The target was the cell division protein FtsZ from Enterobacterales.

Target sequence: MYGTQEVIRACVKPGMLVRHEGKTYQASANKNGKLYLFNLTESKRITDIFVEVCLNSRGEPLIN

Starting minibinder sequence: SSSATARYLRAHVARRLAPAKRLYARVAAALPPEDDLDLLENAISEFEDYVENILNDPDISDSQAIRKVTNDVARFLRLIARLLGKLQ

Predicted structure:
Amino acid sequence: MYGTQEVIRACVKPGMLVRHEGKTYQASANKNGKLYLFNLTESKRITDIFVEVCLNSRGEPLIN
Amino acid sequence: SSSATARYLRAHVARRLAPAKRLYARVAAALPPEDDLDLLENAISEFEDYVENILNDPDISDSQAIRKVTNDVARFLRLIARLLGKLQ
Repeated sequence: MYGTQEVIRACVKPGMLVRHEGKTYQASANKNGKLYLFNLTESKRITDIFVEVCLNSRGEPLIN
Repeated sequence: SSSATARYLRAHVARRLAPAKRLYARVAAALPPEDDLDLLENAISEFEDYVENILNDPDISDSQAIRKVTNDVARFLRLIARLLGKLQ
């Protein structure tokens, strides 16, 4: 884990990893003001304006 | 929030966003249309809606609204500046 960075939700692209409420999700879609997230046990959608994305070793958003 | 607090915070947000909106307009005029510029315009509009939701939330006190909106507009502007820097 190379840390996280706060971004605006509108900028999250599918495939990025998102930390939310202590869990890690993958973004599946970002449309109509909603960010769609999933992991092995659940899927959810969030409308938070500020989102934490996981970073790769170069300090860039990690895409899974 | 009370009507006085809401009026103050709306004015505060409008003043804080104005330079970013002017910079966006210059960048958009200087560049061909692209999806990242559309995303930025939408992000600004969504942030304004987010502020309105805070101001209209009956469970958020005046003092909570002041702290949250003042802090969040600063956070948003830092992130917008970073995004605009990448477009230039």

Every structure and every verdict on binding here came from computation, and none from experiment.

The first mutant carried Leu79Tyr, in helix 3 of the binder, and was predicted to weaken binding greatly relative to the starting design. Leu79 had nestled among the target's Glu6, Val7, Ile8 and Phe50, whereas with tyrosine the complex could not be modelled reliably. Perhaps this largely nonpolar site had trouble accommodating a long ring tipped with a hydroxyl, which is costly to bury without a partner.

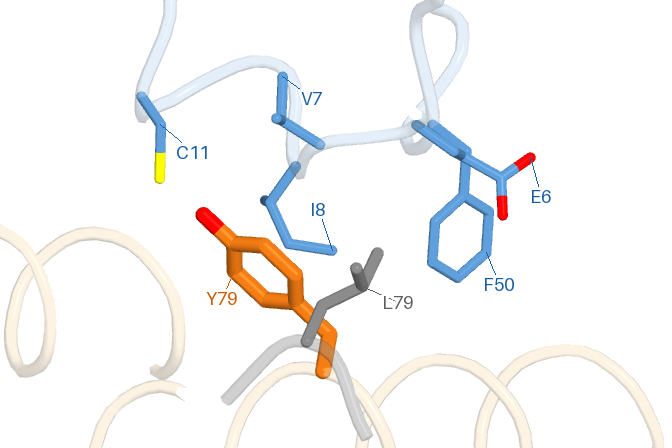
Leu79Tyr, with the old side chain in gray, the new one in orange, and target residues Glu6, Val7, Ile8, Cys11 and Phe50 in blue. These views use one predicted model apiece and draw its polar contacts as dashes; the text counts only contacts that most of the models share.

Leu83Glu, one turn further along helix 3, was predicted to boost binding substantially. The leucine had only grazed the target's Cys11, while the glutamate packed against it. No salt bridge appeared, so the benefit may have come from a closer fit, with the carboxylate free to face water. This mutant became the running best.

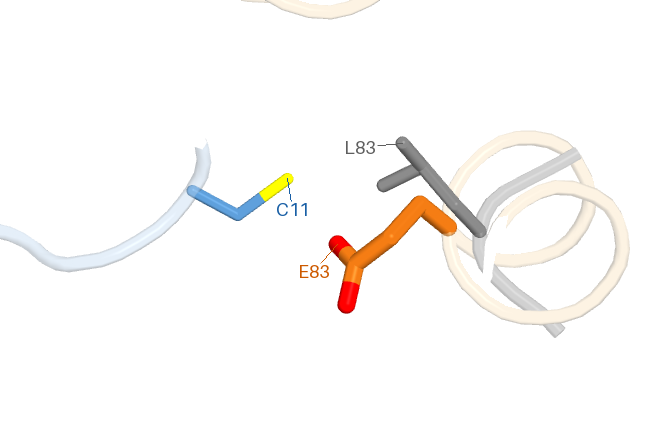
Leu83Glu beside Cys11 of the target.

Leu39Phe and Glu46Gln, made together in helix 2, were predicted to diminish binding. Leu39 had brushed the target's Ala10 and Lys13, and the phenylalanine settled against Cys11 instead. Gln46 kept a hydrogen bond to the target's Arg9 where the glutamate had formed a salt bridge, and the binder's Asp36 lost its salt bridge to Lys13. The lost charge pairing probably outweighed the new packing, though neither mutation could be blamed alone.

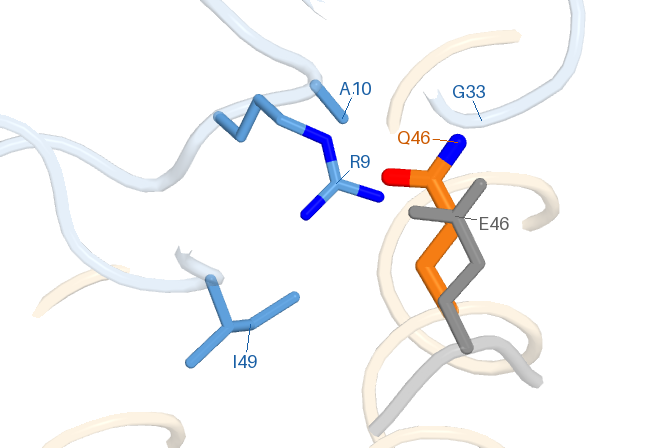
Glu46Gln with target residues Arg9, Ala10, Gly33 and Ile49.

On its own, Glu46Asp was predicted to weaken binding. Aspartate kept the negative charge but gave up the salt bridge to the target's Arg9, making only glancing contact with Arg9, Ala10 and Ile49. Being one methylene shorter, it apparently could not reach the arginine well, and it offered no packing in exchange.

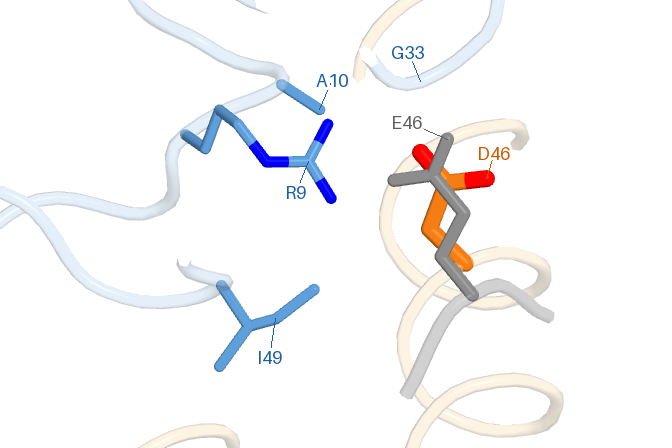
Glu46Asp near the target's Arg9, Ala10, Gly33 and Ile49.

Back in helix 3, Arg82Tyr was predicted to diminish binding. The arginine had lain along the target's Gln5 and donated a hydrogen bond to the backbone of Glu6, whereas the tyrosine merely skimmed Gln5. A long, flexible donor seemed better suited to reaching the backbone of this strand than a rigid ring.

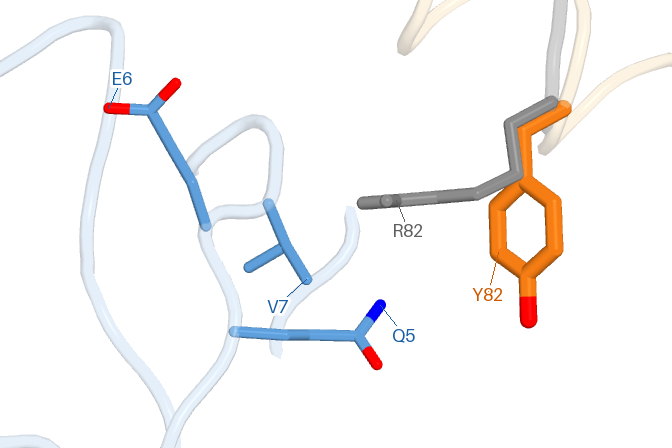
Arg82Tyr alongside target residues Gln5, Glu6 and Val7.

The helix 3 mutation Phe76Trp was predicted to leave binding essentially unchanged. Tryptophan rested on the target's Ile8 and Phe50 just as phenylalanine had. This hydrophobic patch appeared to have room for a larger aromatic group without rewarding it, and the running best kept Phe76.

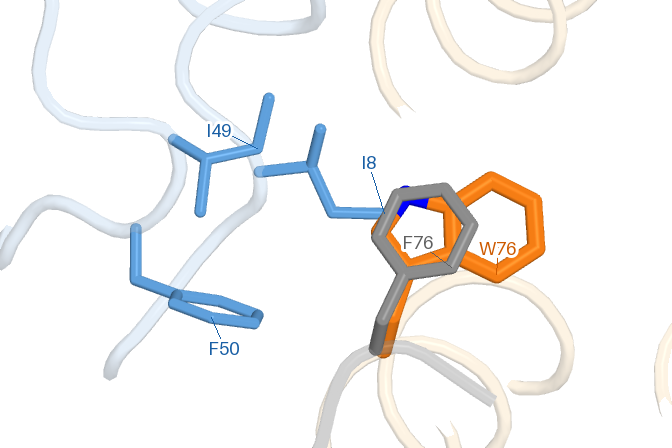
Phe76Trp with Ile8, Ile49 and Phe50 of the target.

The next mutant combined Arg75Lys, Leu79Val and Ile80Ala, all in helix 3, and was predicted to weaken binding sharply. Lysine preserved the arginine's salt bridge to the target's Glu6 and its contact with Phe50. Val79 still reached Val7 and Ile8 but lost Glu6 and Phe50, and Ala80 hardly met Ile8, against which the isoleucine had packed. The thinner hydrophobic face was the likeliest cause, although the mutations were not separated here.

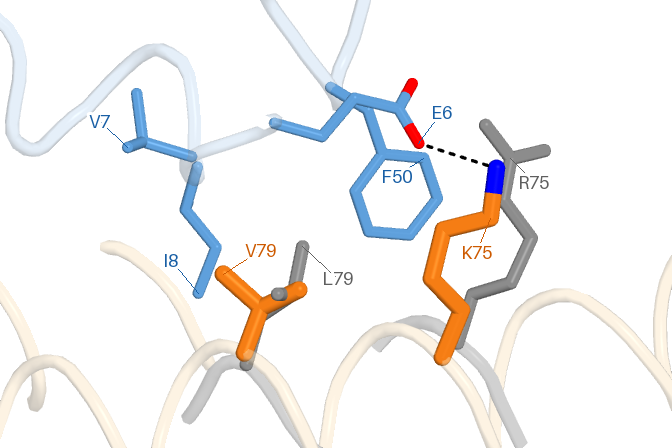
Leu79Val and Arg75Lys with target residues Glu6, Val7, Ile8 and Phe50.

Pairing Leu40Val in helix 2 with Phe76Ile in helix 3 was predicted to diminish binding. Position 40 lost its faint contact with the target's Cys11, while Ile76 still sat on Ile8 and Phe50. The surrounding contacts shifted: the binder's Leu39 and Ala43 came to rest on the target's Cys11 and Ile8, respectively, and its Ile80 let go of Ile8. The smaller, branched side chains may have seated the helices less favorably.

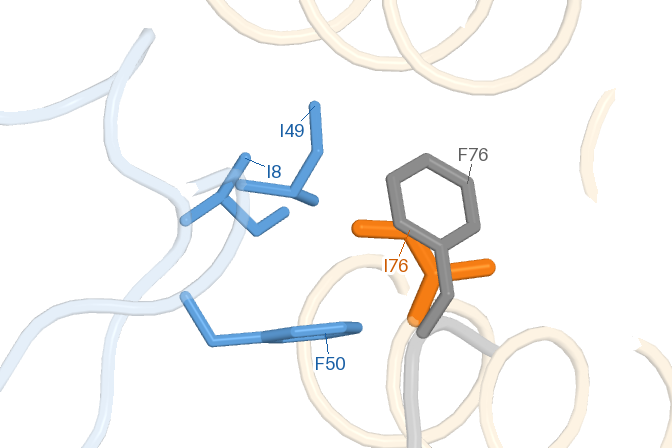
Phe76Ile beside the target's Ile8, Ile49 and Phe50.

With Tyr50Trp in helix 2 and Phe76Val and Leu79Tyr in helix 3, binding was predicted to weaken severely. In the running best, Tyr50 had leaned on the target's Ile49, and Phe76 and Leu79 had shared Ile8 and Phe50. No dependable binding arrangement emerged for the mutant. Leu79Tyr had done the same to the starting design by itself, so little could be concluded about the other two mutations.

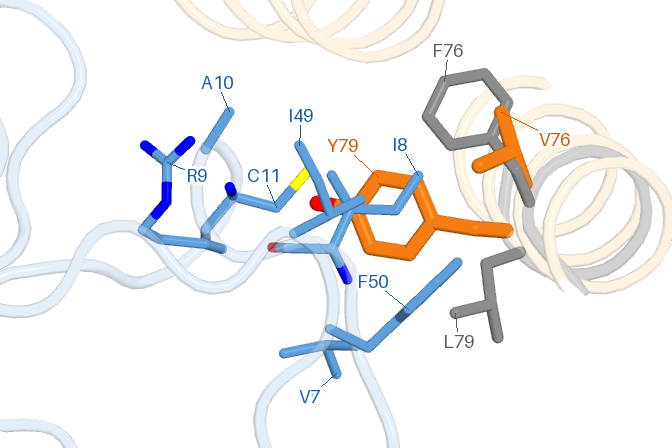
Leu79Tyr and Phe76Val, superposed on the earlier design's pose, with target residues including Val7, Ile8, Cys11 and Phe50.

Ala30Lys in helix 1, Asp38Glu in helix 2 and Leu79Phe in helix 3 together made little difference to predicted binding. Positions 30 and 38 had no lasting contact with the target before or after. Phe79 kept the target's Val7 and Ile8 and traded Glu6 and Phe50 for Cys11. Elsewhere, the binder's Ala43 gained packing on Ile8 and its Arg82 a hydrogen bond to Gln5, while its Ile80 and Glu83 came away from Ile8 and Cys11.

Those gains and losses seemed to cancel, and none of the mutations was carried forward. That phenylalanine was tolerated at 79, at least in this company, suggested that tyrosine's difficulty lay more in its hydroxyl than in its ring.

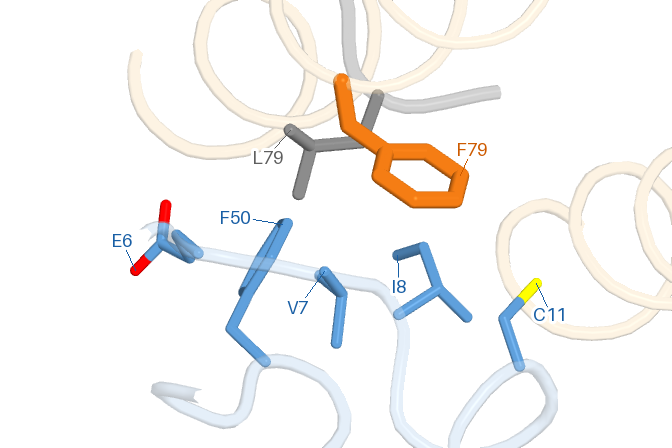
Leu79Phe among target residues Glu6, Val7, Ile8, Cys11 and Phe50.

Replacing two helix 3 arginines, through Arg75His and Arg82Tyr, was predicted to diminish binding greatly. His75 lay against the target's Glu6 and Phe50, but a hydrogen bond to Glu6 took the place of the salt bridge. Tyr82 again lost the backbone hydrogen bond and scarcely reached Gln5. The drop was larger than with Arg82Tyr alone, which suggested that the charge at 75 mattered, since histidine is mostly uncharged at neutral pH.

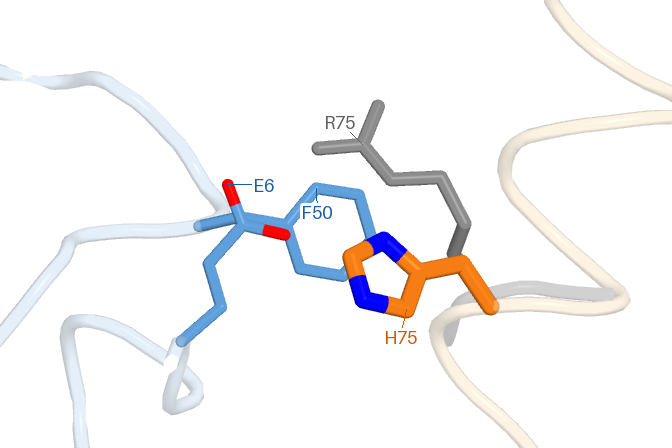
Arg75His with the target's Glu6 and Phe50.

The double mutant Glu46Pro and Arg82Pro, in helices 2 and 3, was predicted to weaken binding. Pro46 replaced the salt bridge to the target's Arg9 with marginal contacts to Arg9 and Ile49, and Pro82 lost hold of Gln5 and Glu6. New packing of the binder's Tyr50 on the target's Phe50, and of its Phe76 on Ile49, did not compensate. Proline lacks the backbone amide hydrogen that helices rely on, so it may also have strained them.

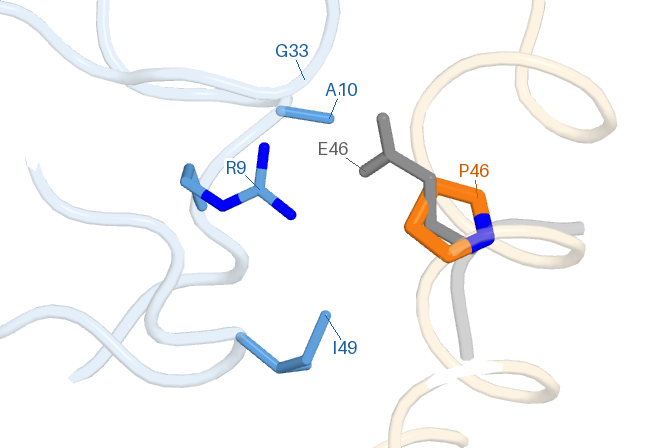
Glu46Pro near target residues Arg9, Ala10, Gly33 and Ile49.

Glu34Ser, in the loop before helix 2, and Leu39Ala, within that helix, were together predicted to strengthen binding. The contacts did not explain why. Neither residue at 34 engaged the target consistently, and position 39 went from brushing the target's Ala10 and Lys13 to brushing Ala10 alone. Both mutations joined Leu83Glu in the running best, with the credit unresolved between them.

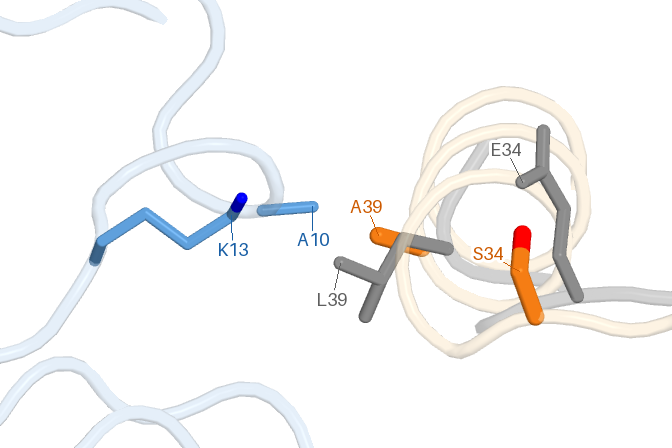
Leu39Ala and Glu34Ser with Ala10 and Lys13 of the target.

Against this new background, Phe47Leu in helix 2 and Arg75Lys in helix 3 left predicted binding about where it was. Phe47 had been at the fringe of the target's Ile49 and Phe50, and leucine kept only a light touch on Ile49. Lys75 maintained the salt bridge to Glu6 and packed against Glu6 and Phe50. Neither mutation was kept, but lysine looked an adequate substitute, which pointed to Leu79Val and Ile80Ala as the likely trouble in the earlier triple mutant.

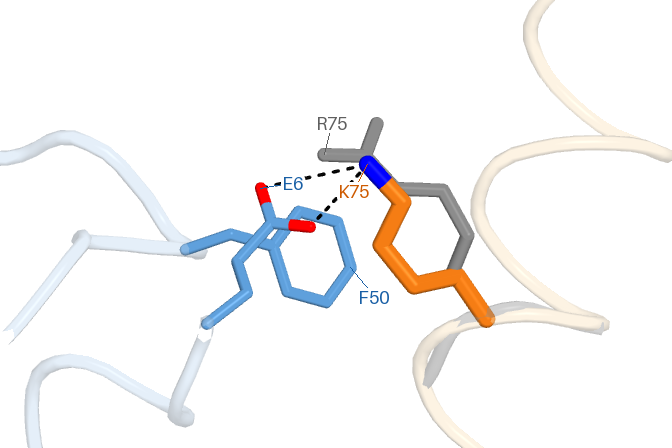
Arg75Lys beside target residues Glu6 and Phe50.

A mutant bearing Asp36Ile in helix 2 with Phe76Arg and Arg82Leu in helix 3 was predicted to diminish binding drastically. It could not be placed on the target with any certainty, so only the old contacts offered guidance. The mutations removed the side chains that had paired with the target's Lys13, covered Ile8 and Phe50, and hydrogen-bonded to the Glu6 backbone. Any of these losses could have contributed.

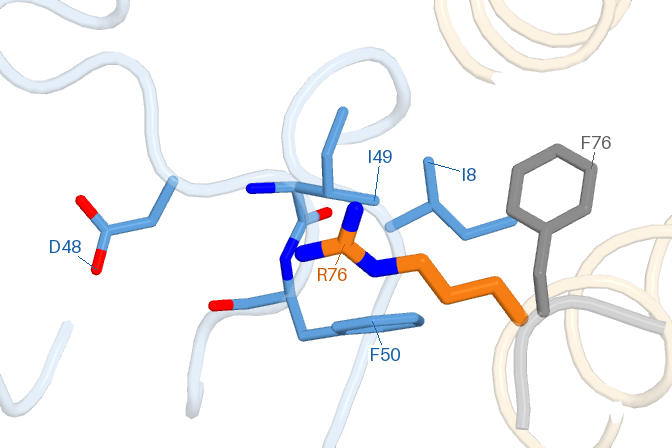
Phe76Arg, superposed on the earlier design's pose, with target residues Ile8, Asp48, Ile49 and Phe50.

Phe76Arg was then made alone, and it too was predicted to weaken binding greatly, again leaving no trustworthy model of the complex. Phenylalanine, tryptophan and isoleucine had all been able to lie on the target's Ile8 and Phe50. Arginine presumably failed because its charged group would have had to shed water to sit on that nonpolar surface.

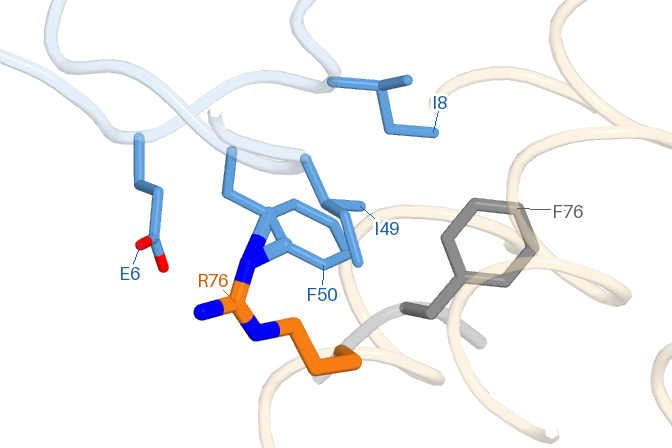
Phe76Arg with the target's Glu6, Ile8, Ile49 and Phe50.

When Asp36Ala in helix 2 was combined with Ala81Gly in helix 3, binding was predicted to diminish. Alanine at 36 gave up the salt bridge to the target's Lys13 and made no stable contact in its place. Position 81 had no sustained contact with the target in either form. The lost charge pair was the more direct explanation, though glycine could also have loosened helix 3.

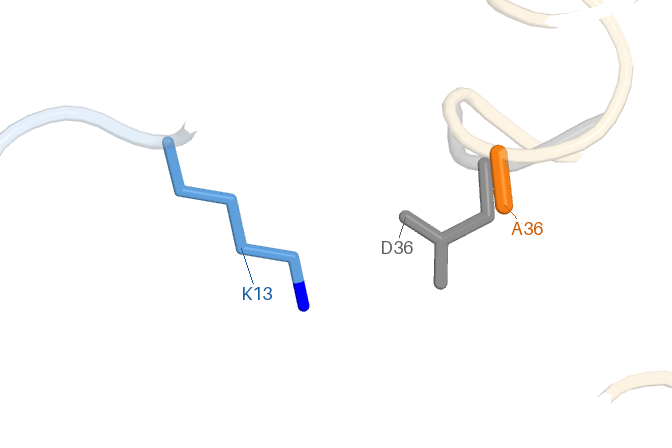
Asp36Ala beside Lys13 of the target.

Leu23Arg in helix 1, Glu46Phe in helix 2 and Ile80Phe in helix 3 were jointly predicted to boost binding. Phe46 gave up the salt bridge to the target's Arg9 and lay instead on Ala10 and Gly33, small residues that can let a flat ring come close. Phe80 packed against Ile8 as the isoleucine had, position 23 stayed out of the interface, and the binder's Arg82 gained a hydrogen bond to the target's Gln5.

Unlike the earlier replacements at 46, phenylalanine offered new packing in return for the salt bridge. That may have been the advantage, but no mutant isolated it, and all three mutations passed into the running best.

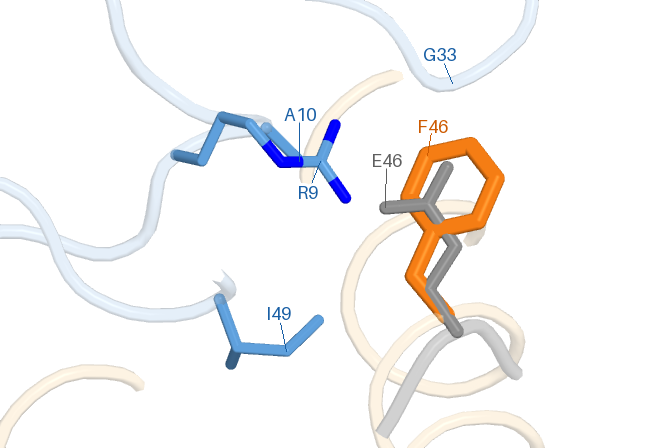
Glu46Phe with target residues Arg9, Ala10, Gly33 and Ile49.

That mutant was the best of the series. It differed from the starting design by Leu23Arg, Glu34Ser, Leu39Ala, Glu46Phe, Ile80Phe and Leu83Glu, which together were predicted to strengthen binding greatly, and its interface was modelled with confidence.

Final sequence: SSSATARYLRAHVARRLAPAKRRYARVAAALPPSDDLDALENAISFFEDYVENILNDPDISDSQAIRKVTNDVARFLRLFARELGKLQ

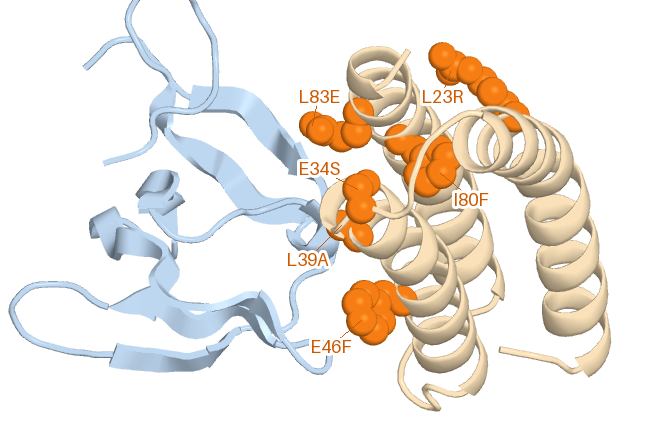
The whole final complex, with the target in pale blue, the binder in pale orange, and the side chains that differ from the start as orange spheres.

Overall, the predictions favored a binder whose helix 3 covered the target's Ile8 and Phe50 with sizeable nonpolar side chains. That meant phenylalanine or tryptophan at 76, leucine or perhaps phenylalanine at 79, and isoleucine or phenylalanine at 80. The binder's Tyr50 and Asp72 extended this patch, resting on the target's Ile49 and Phe50, respectively.

Around that core, they favored arginine or lysine at 75 for the target's Glu6, arginine at 82 for Gln5 and the Glu6 backbone, and aspartate at 36 for Lys13. Glutamate at 83, against Cys11, gave the only predicted gain traced to a single mutation. Binder position 46 was best served by a glutamate that reached Arg9 or, as in the best combination, a phenylalanine over Ala10 and Gly33.

The predictions argued most clearly against arginine at 76 and tyrosine at 79. They also disfavored combinations that shrank the hydrophobic core, and giving up a salt bridge or backbone hydrogen bond when the new side chain offered little in its place.